The target is a chemoreceptor zinc-binding domain-containing protein from Pseudomonadota.

Target sequence: MDAETIGKDNCCQLGVWLYGEGKLKYSAKPEFGAIIQKHKAFHAEAGKIARLINSNQYALAEEEMGTGTPYSQASSAVGAAIIAFKRHL

Starting nanobody, numbered sequentially along the chain: QLQLVESGGGLVQPGGSLRLSCEASGFTDNIIIDYWYRQAPGKQRELVAFINSGGKTSYADSVKGRFTISRDNAKNTVYLQMNSLRPEDTAIYYCVTLAELFDSVEEYWGKGTPVTVSS

Nothing here was measured in a binding experiment: both the structures and the outcomes are computed predictions.

The first candidate carried I32Y/F50Q/K56N/E100T, and computed binding went down sharply from the starting design. The binder's Phe50 had rested on the target's Gly20 and Glu21, while its Lys56 only grazed Glu21 and its Ile32 and Glu100 had no steady partners. The mutant could not be placed reliably on the target. Losing the aromatic ring at position 50 is a plausible cause, though four simultaneous mutations leave the blame unsettled.

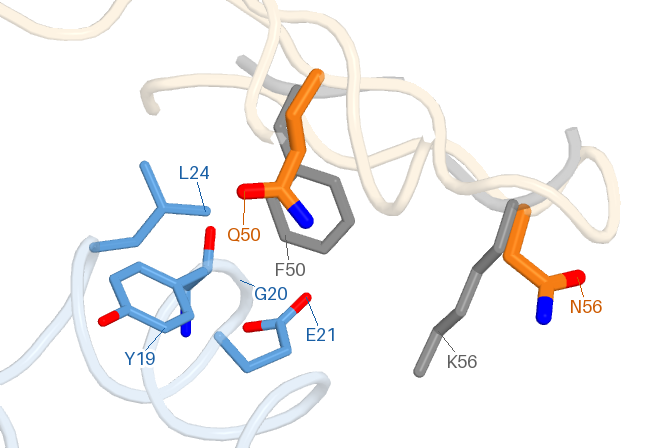
F50Q and K56N near target Tyr19, Gly20, Glu21 and Leu24, with old side chains in gray, new ones in orange and target residues in blue. Here and below, any dashes link polar atoms that lie close in one sampled model; the text counts only contacts that most of the models share.

With L98E alone, computed binding also fell a long way. Leu98, in the binder's CDR3 loop, had packed against the target's Tyr19, and the glutamate version gave no dependable pose. Burying a carboxylate means stripping away its water, so a charge is probably a poor substitute for leucine beside this ring.

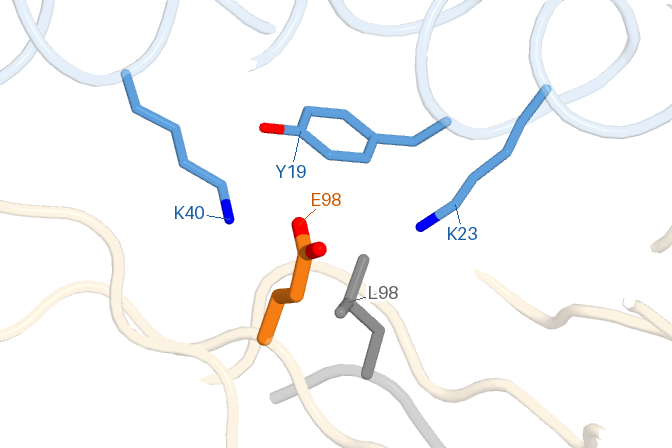
L98E beside target Tyr19, Lys23 and Lys40.

Next came Y35W, which sent computed binding steeply down. Tyr35, in the binder's CDR1, had done two jobs, hydrogen bonding to the backbone of target Tyr19 and lying against both Tyr19 and Lys23. Tryptophan is still aromatic, but it is bulkier and lacks the hydroxyl. Either difference could matter, and the predicted complex was too uncertain to separate them.

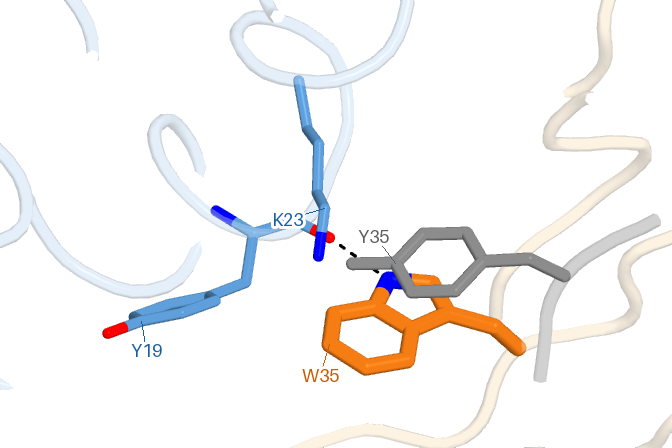
Y35W with the target's Tyr19 and Lys23.

The pair Y35Q/S58Y lowered computed binding. Besides removing the binder's Tyr35 ring, it replaced Ser58 in CDR2, which had hydrogen bonded to target Glu21. Glutamine can form hydrogen bonds but offers little of tyrosine's flat packing surface. No trustworthy pose emerged to show why the drop was milder than with Y35W.

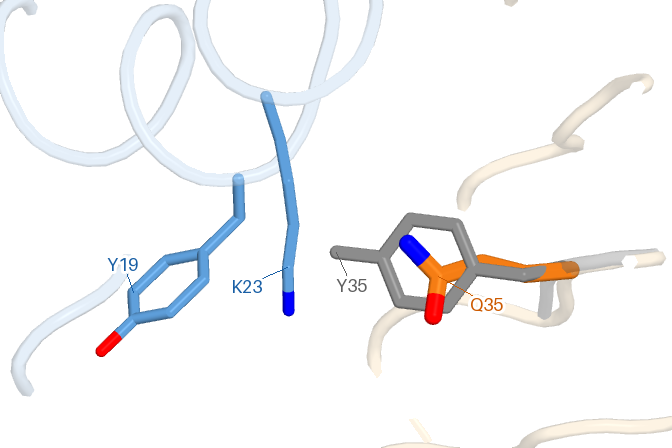
Y35Q laid onto the earlier design's pose, next to target Tyr19 and Lys23.

For I32S/Y35K/L98I/E100W, computed binding dropped heavily. Binder positions 32 and 100 had made no consistent contact, whereas Tyr35 and Leu98 had both leaned on target Tyr19. A lysine at 35 could bring positive charge close to the target's Lys23, and isoleucine branches nearer the backbone than leucine does. These are only suspects, since the candidate had no convincing position on the target.

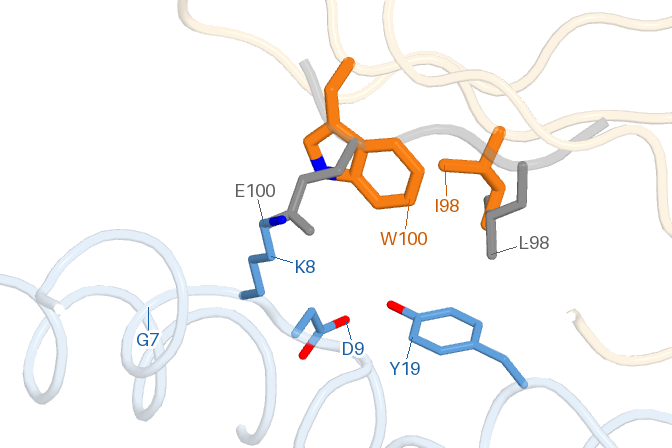
E100W and L98I laid onto the earlier design's pose, with target Gly7, Lys8, Asp9 and Tyr19.

V105L, again made on the starting sequence, raised computed binding. Val105 in the binder's CDR3 had packed on target Tyr19 alone, and leucine kept that contact while also reaching His43. One extra carbon apparently let the side chain span two rings on the target without adding a polar group to bury. This became the best design so far.

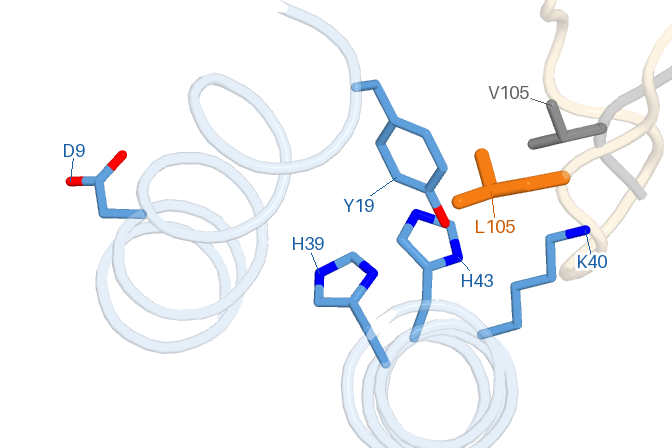
V105L among target Asp9, Tyr19, His39, Lys40 and His43.

On that background, F50L/S58R/E100I/L105G brought computed binding far down. The binder's Phe50 had covered target Gly20, Glu21 and Leu24, Ser58 had hydrogen bonded to Glu21, Glu100 had brushed His43, and Leu105 had spanned Tyr19 and His43. The new arrangement could not be predicted with confidence. Glycine removes the side chain at 105 and leucine shrinks the one at 50, so lost packing is a reasonable guess.

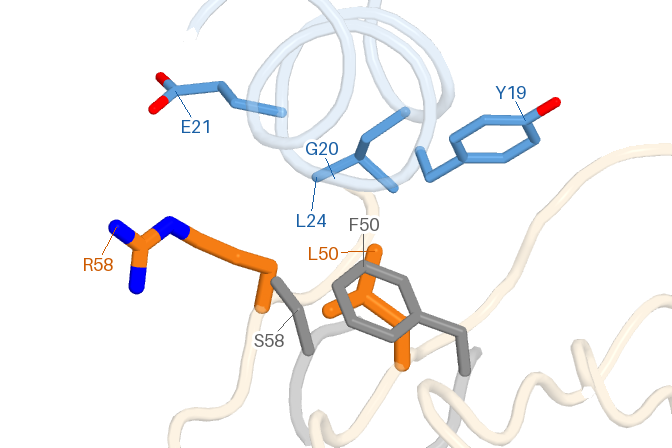
F50L and S58R facing target Tyr19, Gly20, Glu21 and Leu24.

Computed binding went up with I33V/S58G. The binder's Ile33 had packed on target Tyr19, which valine only skimmed, and Gly58 exchanged the serine's hydrogen bond for faint contact with target Glu21 and Leu24. Binder Tyr37 also lost a hydrogen bond to target Lys23, and binder Lys56 a salt bridge to Glu21, while Leu105 gained packing on target Lys40.

So many losses do not readily explain a gain, although the smaller residues may have let the binder settle differently. Both mutations joined V105L in the best design so far.

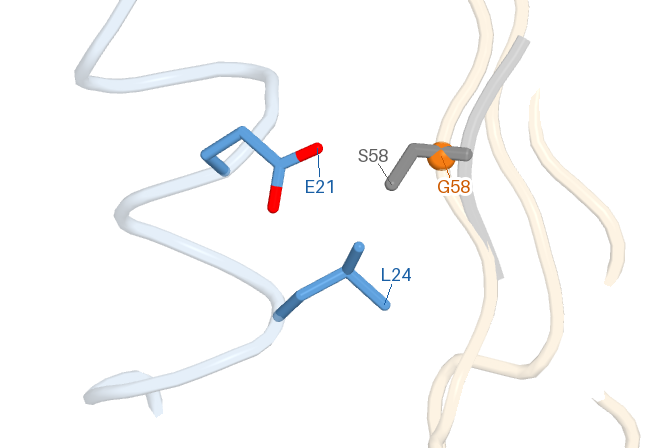
S58G next to target Glu21 and Leu24.

The single mutation E100L moved computed binding down. By now the binder's Glu100 formed a salt bridge with target Lys8, and both hydrogen bonded to and packed against target His43. Leucine merely rested against Lys8. A hydrocarbon side chain can make neither polar interaction, which suggests that the carboxylate was useful here.

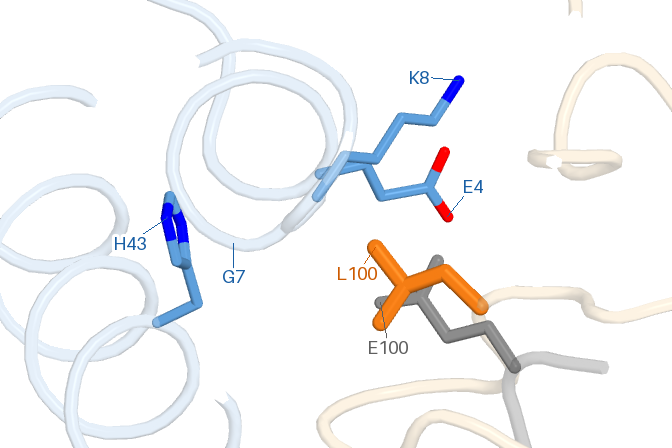
E100L with target Glu4, Gly7, Lys8 and His43.

N52Q/K56R/F102G/E107D followed, and computed binding rose. In the binder's CDR2, Asn52 had hardly reached target Val16, but the longer glutamine hydrogen bonded to its backbone. Arg56 packed on the same valine, where lysine had only brushed target Glu21. In CDR3, shortening Glu107 to aspartate switched its salt bridge from target Lys23 to Lys40, and position 102 had no steady contact before or after.

A better hold on Val16 is an appealing explanation, but none of these mutations was tested alone. All four were carried forward in the best design so far.

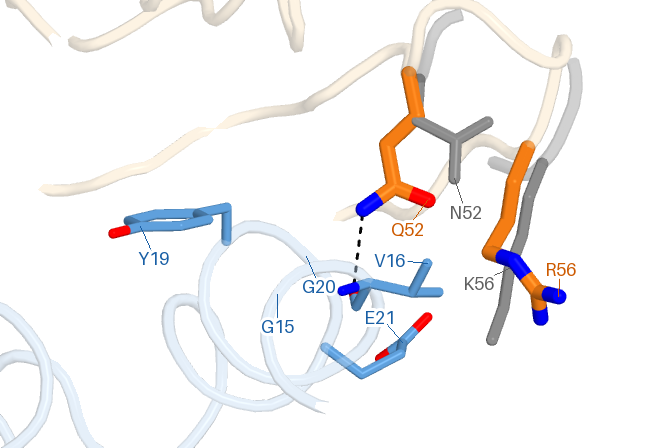
N52Q and K56R near target Gly15, Val16, Tyr19, Gly20 and Glu21.

Y35F/F50Y/T57F/G58H produced a large fall in computed binding, and the binder adopted a different pose. Its residue 35 left target Tyr19 and Lys23 for Arg51. Its residue 50 left target Gly20, Glu21 and Leu24 to pack on Lys48 and Leu52 and hydrogen bond to Glu64. Binder positions 57 and 58 had both grazed Glu21; now His58 lay on target Leu60 and Phe57 had no steady partner. Losing the Tyr35 hydroxyl may have helped release the original pose, but the other mutations could have too.

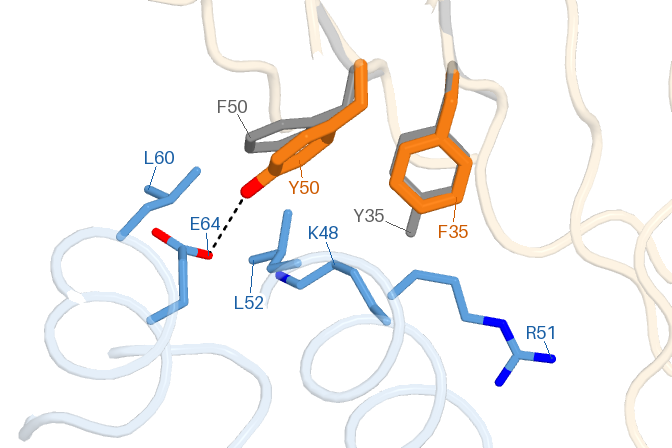
F50Y and Y35F, with the old binder laid onto the new pose, near target Lys48, Arg51, Leu52, Leu60 and Glu64.

When Y35R was tried alone, computed binding went far down. Arginine still packed on target Tyr19, but it lost the backbone hydrogen bond and sat close to target Lys23, where the two positive charges probably repelled. The effects spread: binder Leu105 came off target Tyr19 and Lys40, and binder Arg56 left target Val16 for a salt bridge with Glu21, while Gln52 packed on that valine. The added contacts evidently did not compensate.

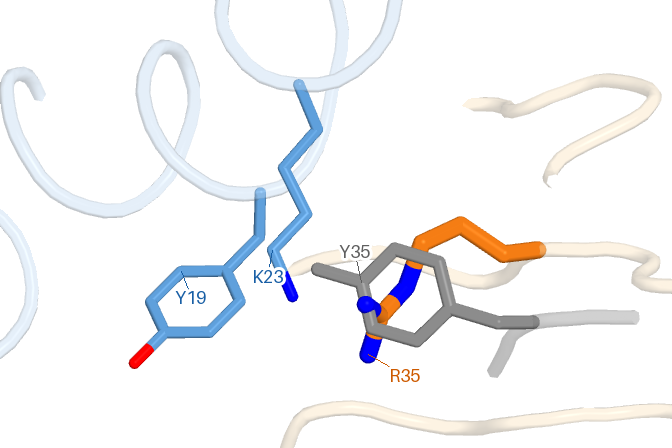
Y35R alongside target Tyr19 and Lys23.

With V33Y/L105W, computed binding dropped steeply. The binder's Tyr33 packed on target Tyr19 and Gly20 and hydrogen bonded to the Val16 backbone, where valine had just skimmed Tyr19. Trp105 kept target Tyr19 and His43 but traded Lys40 for Gly15. Elsewhere, binder Gln52 lost its hydrogen bond to Val16, Arg56 swapped that valine for a salt bridge with target Glu21, Asp103 came off target Ala44, and Tyr37 gained a hydrogen bond to target Lys23. The two large rings may have made their contacts at the expense of the surrounding fit.

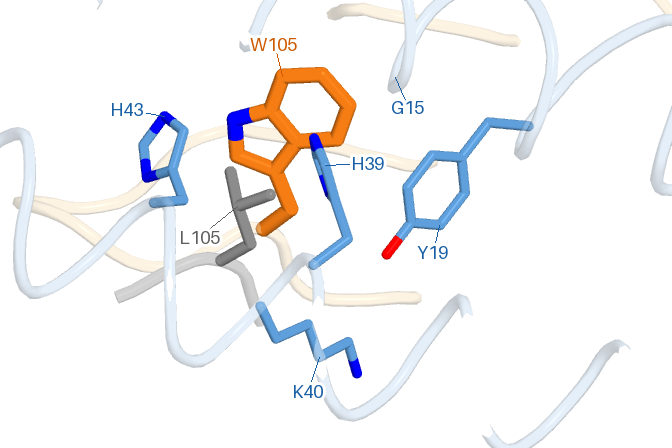
L105W among target Gly15, Tyr19, His39, Lys40 and His43.

F50N took computed binding down. The binder's phenylalanine had lain across target Gly20, Glu21 and Leu24, whereas asparagine made only glancing contact with Tyr19, Gly20 and Leu24. Binder Tyr37 picked up a hydrogen bond to target Lys23, which was not enough. A glycine leaves an exposed flat patch on a helix, and a broad ring likely covers it better than a small polar amide.

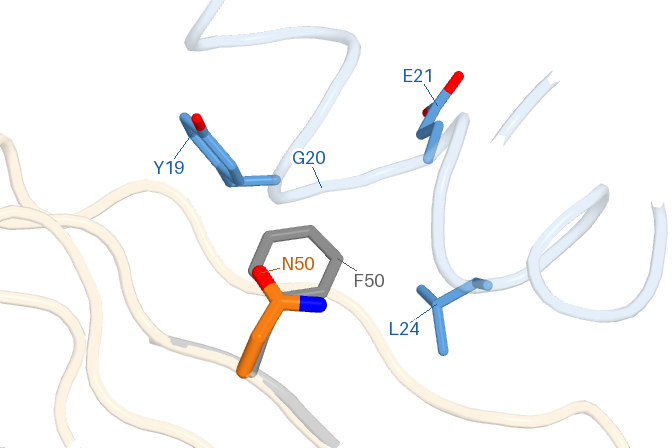
F50N opposite target Tyr19, Gly20, Glu21 and Leu24.

After T57M, computed binding was essentially unchanged. Threonine and methionine alike scarcely touched target Glu21, so this CDR2 side chain seems to contribute little to the interface. The mutation was not kept.

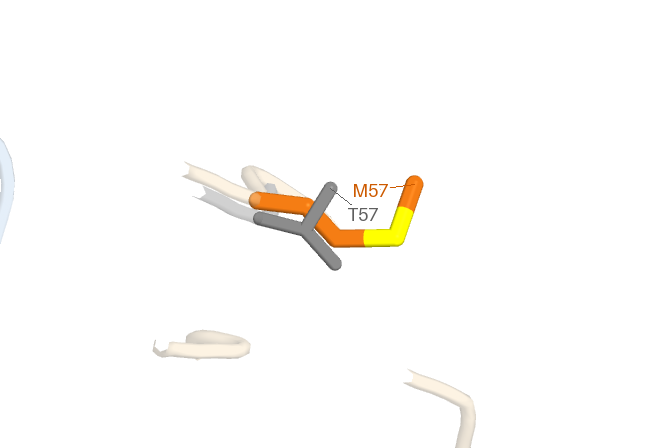
T57M on the binder, with no target residue close enough to be drawn.

The candidate with Q52F/L105G showed a sharp decline in computed binding. The binder's Phe52 packed on target Val16, Tyr19 and Gly20 but gave up glutamine's hydrogen bond. Gly105 retained only a light touch on target Lys40, where leucine had packed on Tyr19, Lys40 and His43. Binder Glu100 and Asp103 also lost their hydrogen bonds to His43, and Glu100 its packing there. Leu105 may therefore help seat the rest of CDR3, though its effect cannot be separated from that of Q52F.

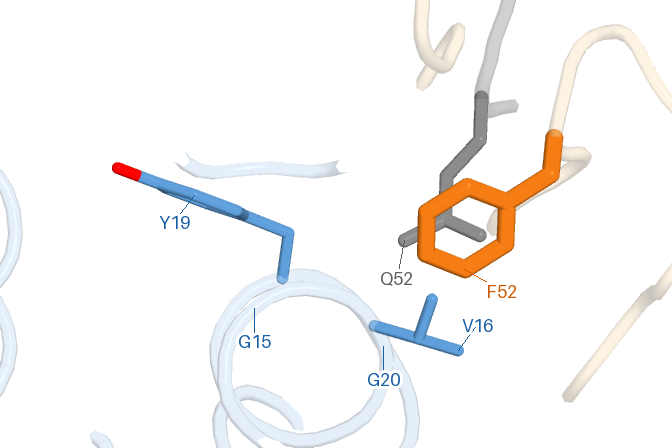
Q52F beside target Gly15, Val16, Tyr19 and Gly20.

Computed binding went down by a wide margin with Y35L/L105I. Leucine at binder position 35 cannot make tyrosine's hydrogen bond to target Tyr19, and isoleucine at 105 reshapes the side chain that had fitted against target Tyr19, Lys40 and His43. The pose was too uncertain to read, but keeping both positions hydrophobic was apparently not sufficient.

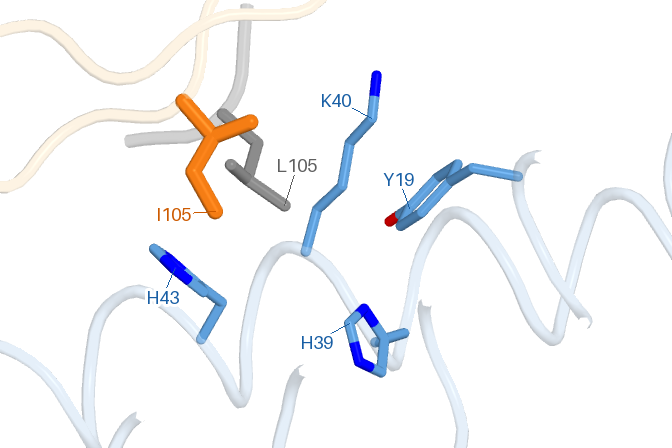
L105I laid onto the earlier design's pose, with target Tyr19, His39, Lys40 and His43.

Y35D/F50G/T57R/L98R drove computed binding far down. The binder's Tyr35 and Leu98, both of which had packed on target Tyr19, became charged, and the Phe50 ring disappeared from target Gly20, Glu21 and Leu24. Binder Thr57 had been only marginally involved. No reliable complex was predicted, but the result agrees with the single mutations at positions 35, 50 and 98.

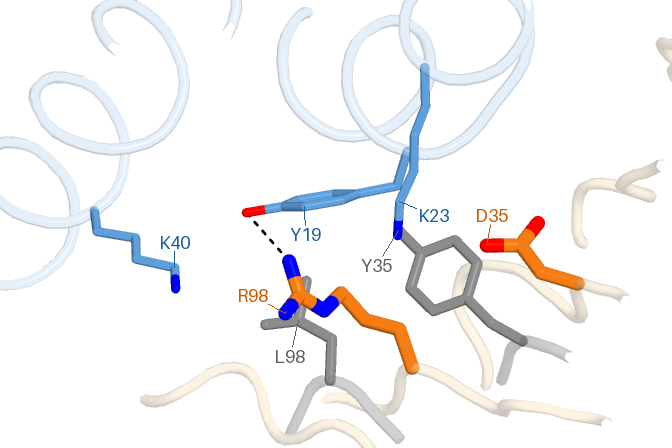
L98R and Y35D near target Tyr19, Lys23 and Lys40.

The best design overall carried I33V/N52Q/K56R/S58G/F102G/V105L/E107D. Its computed binding was far above that of the starting nanobody, and its interface was predicted with moderate confidence.

Final sequence: QLQLVESGGGLVQPGGSLRLSCEASGFTDNIIVDYWYRQAPGKQRELVAFIQSGGRTGYADSVKGRFTISRDNAKNTVYLQMNSLRPEDTAIYYCVTLAELGDSLEDYWGKGTPVTVSS

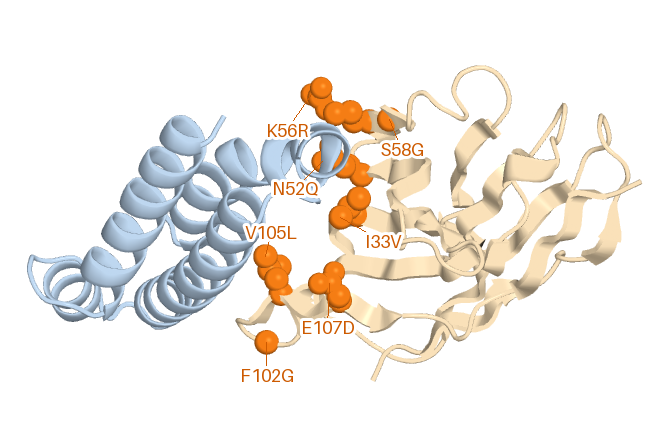
The whole final complex, with the target in pale blue, the binder in pale orange and side chains that differ from the start as orange spheres.

Against this target, the predictions favor a binder that surrounds Tyr19 with well-fitted, uncharged side chains. Binder Tyr35 supplies both a ring and a hydrogen bond to the target backbone, and every candidate that replaced it had lower computed binding. Leucine suits binder position 98, as it does 105, where it also reaches target Lys40 and His43. Binder Phe50 covers target Gly20, Glu21 and Leu24, with framework Leu47 against target Lys23 and Leu24.

Around that core, the predictions favor polar side chains with matching partners. Binder Glu100 engages target His43 and did better than leucine. Binder Gln52 and Arg56 hold target Val16, and Asp107 pairs with target Lys40, although these were favored only as a group, as were the small residues at 33 and 58. Binder Asp103, never varied, contacts target His43, Ala44 and Gly47 and forms a salt bridge with Arg51.

The predictions argue against charge at binder positions 35 and 98, tryptophan at 35, and a small polar residue at 50. Candidates with glycine at 105, or large rings at both 33 and 105, also fared poorly. Added bulk and new contacts did not reliably raise computed binding, so the safer course is to preserve the fit around the target's Tyr19 and His43 and build outward from it.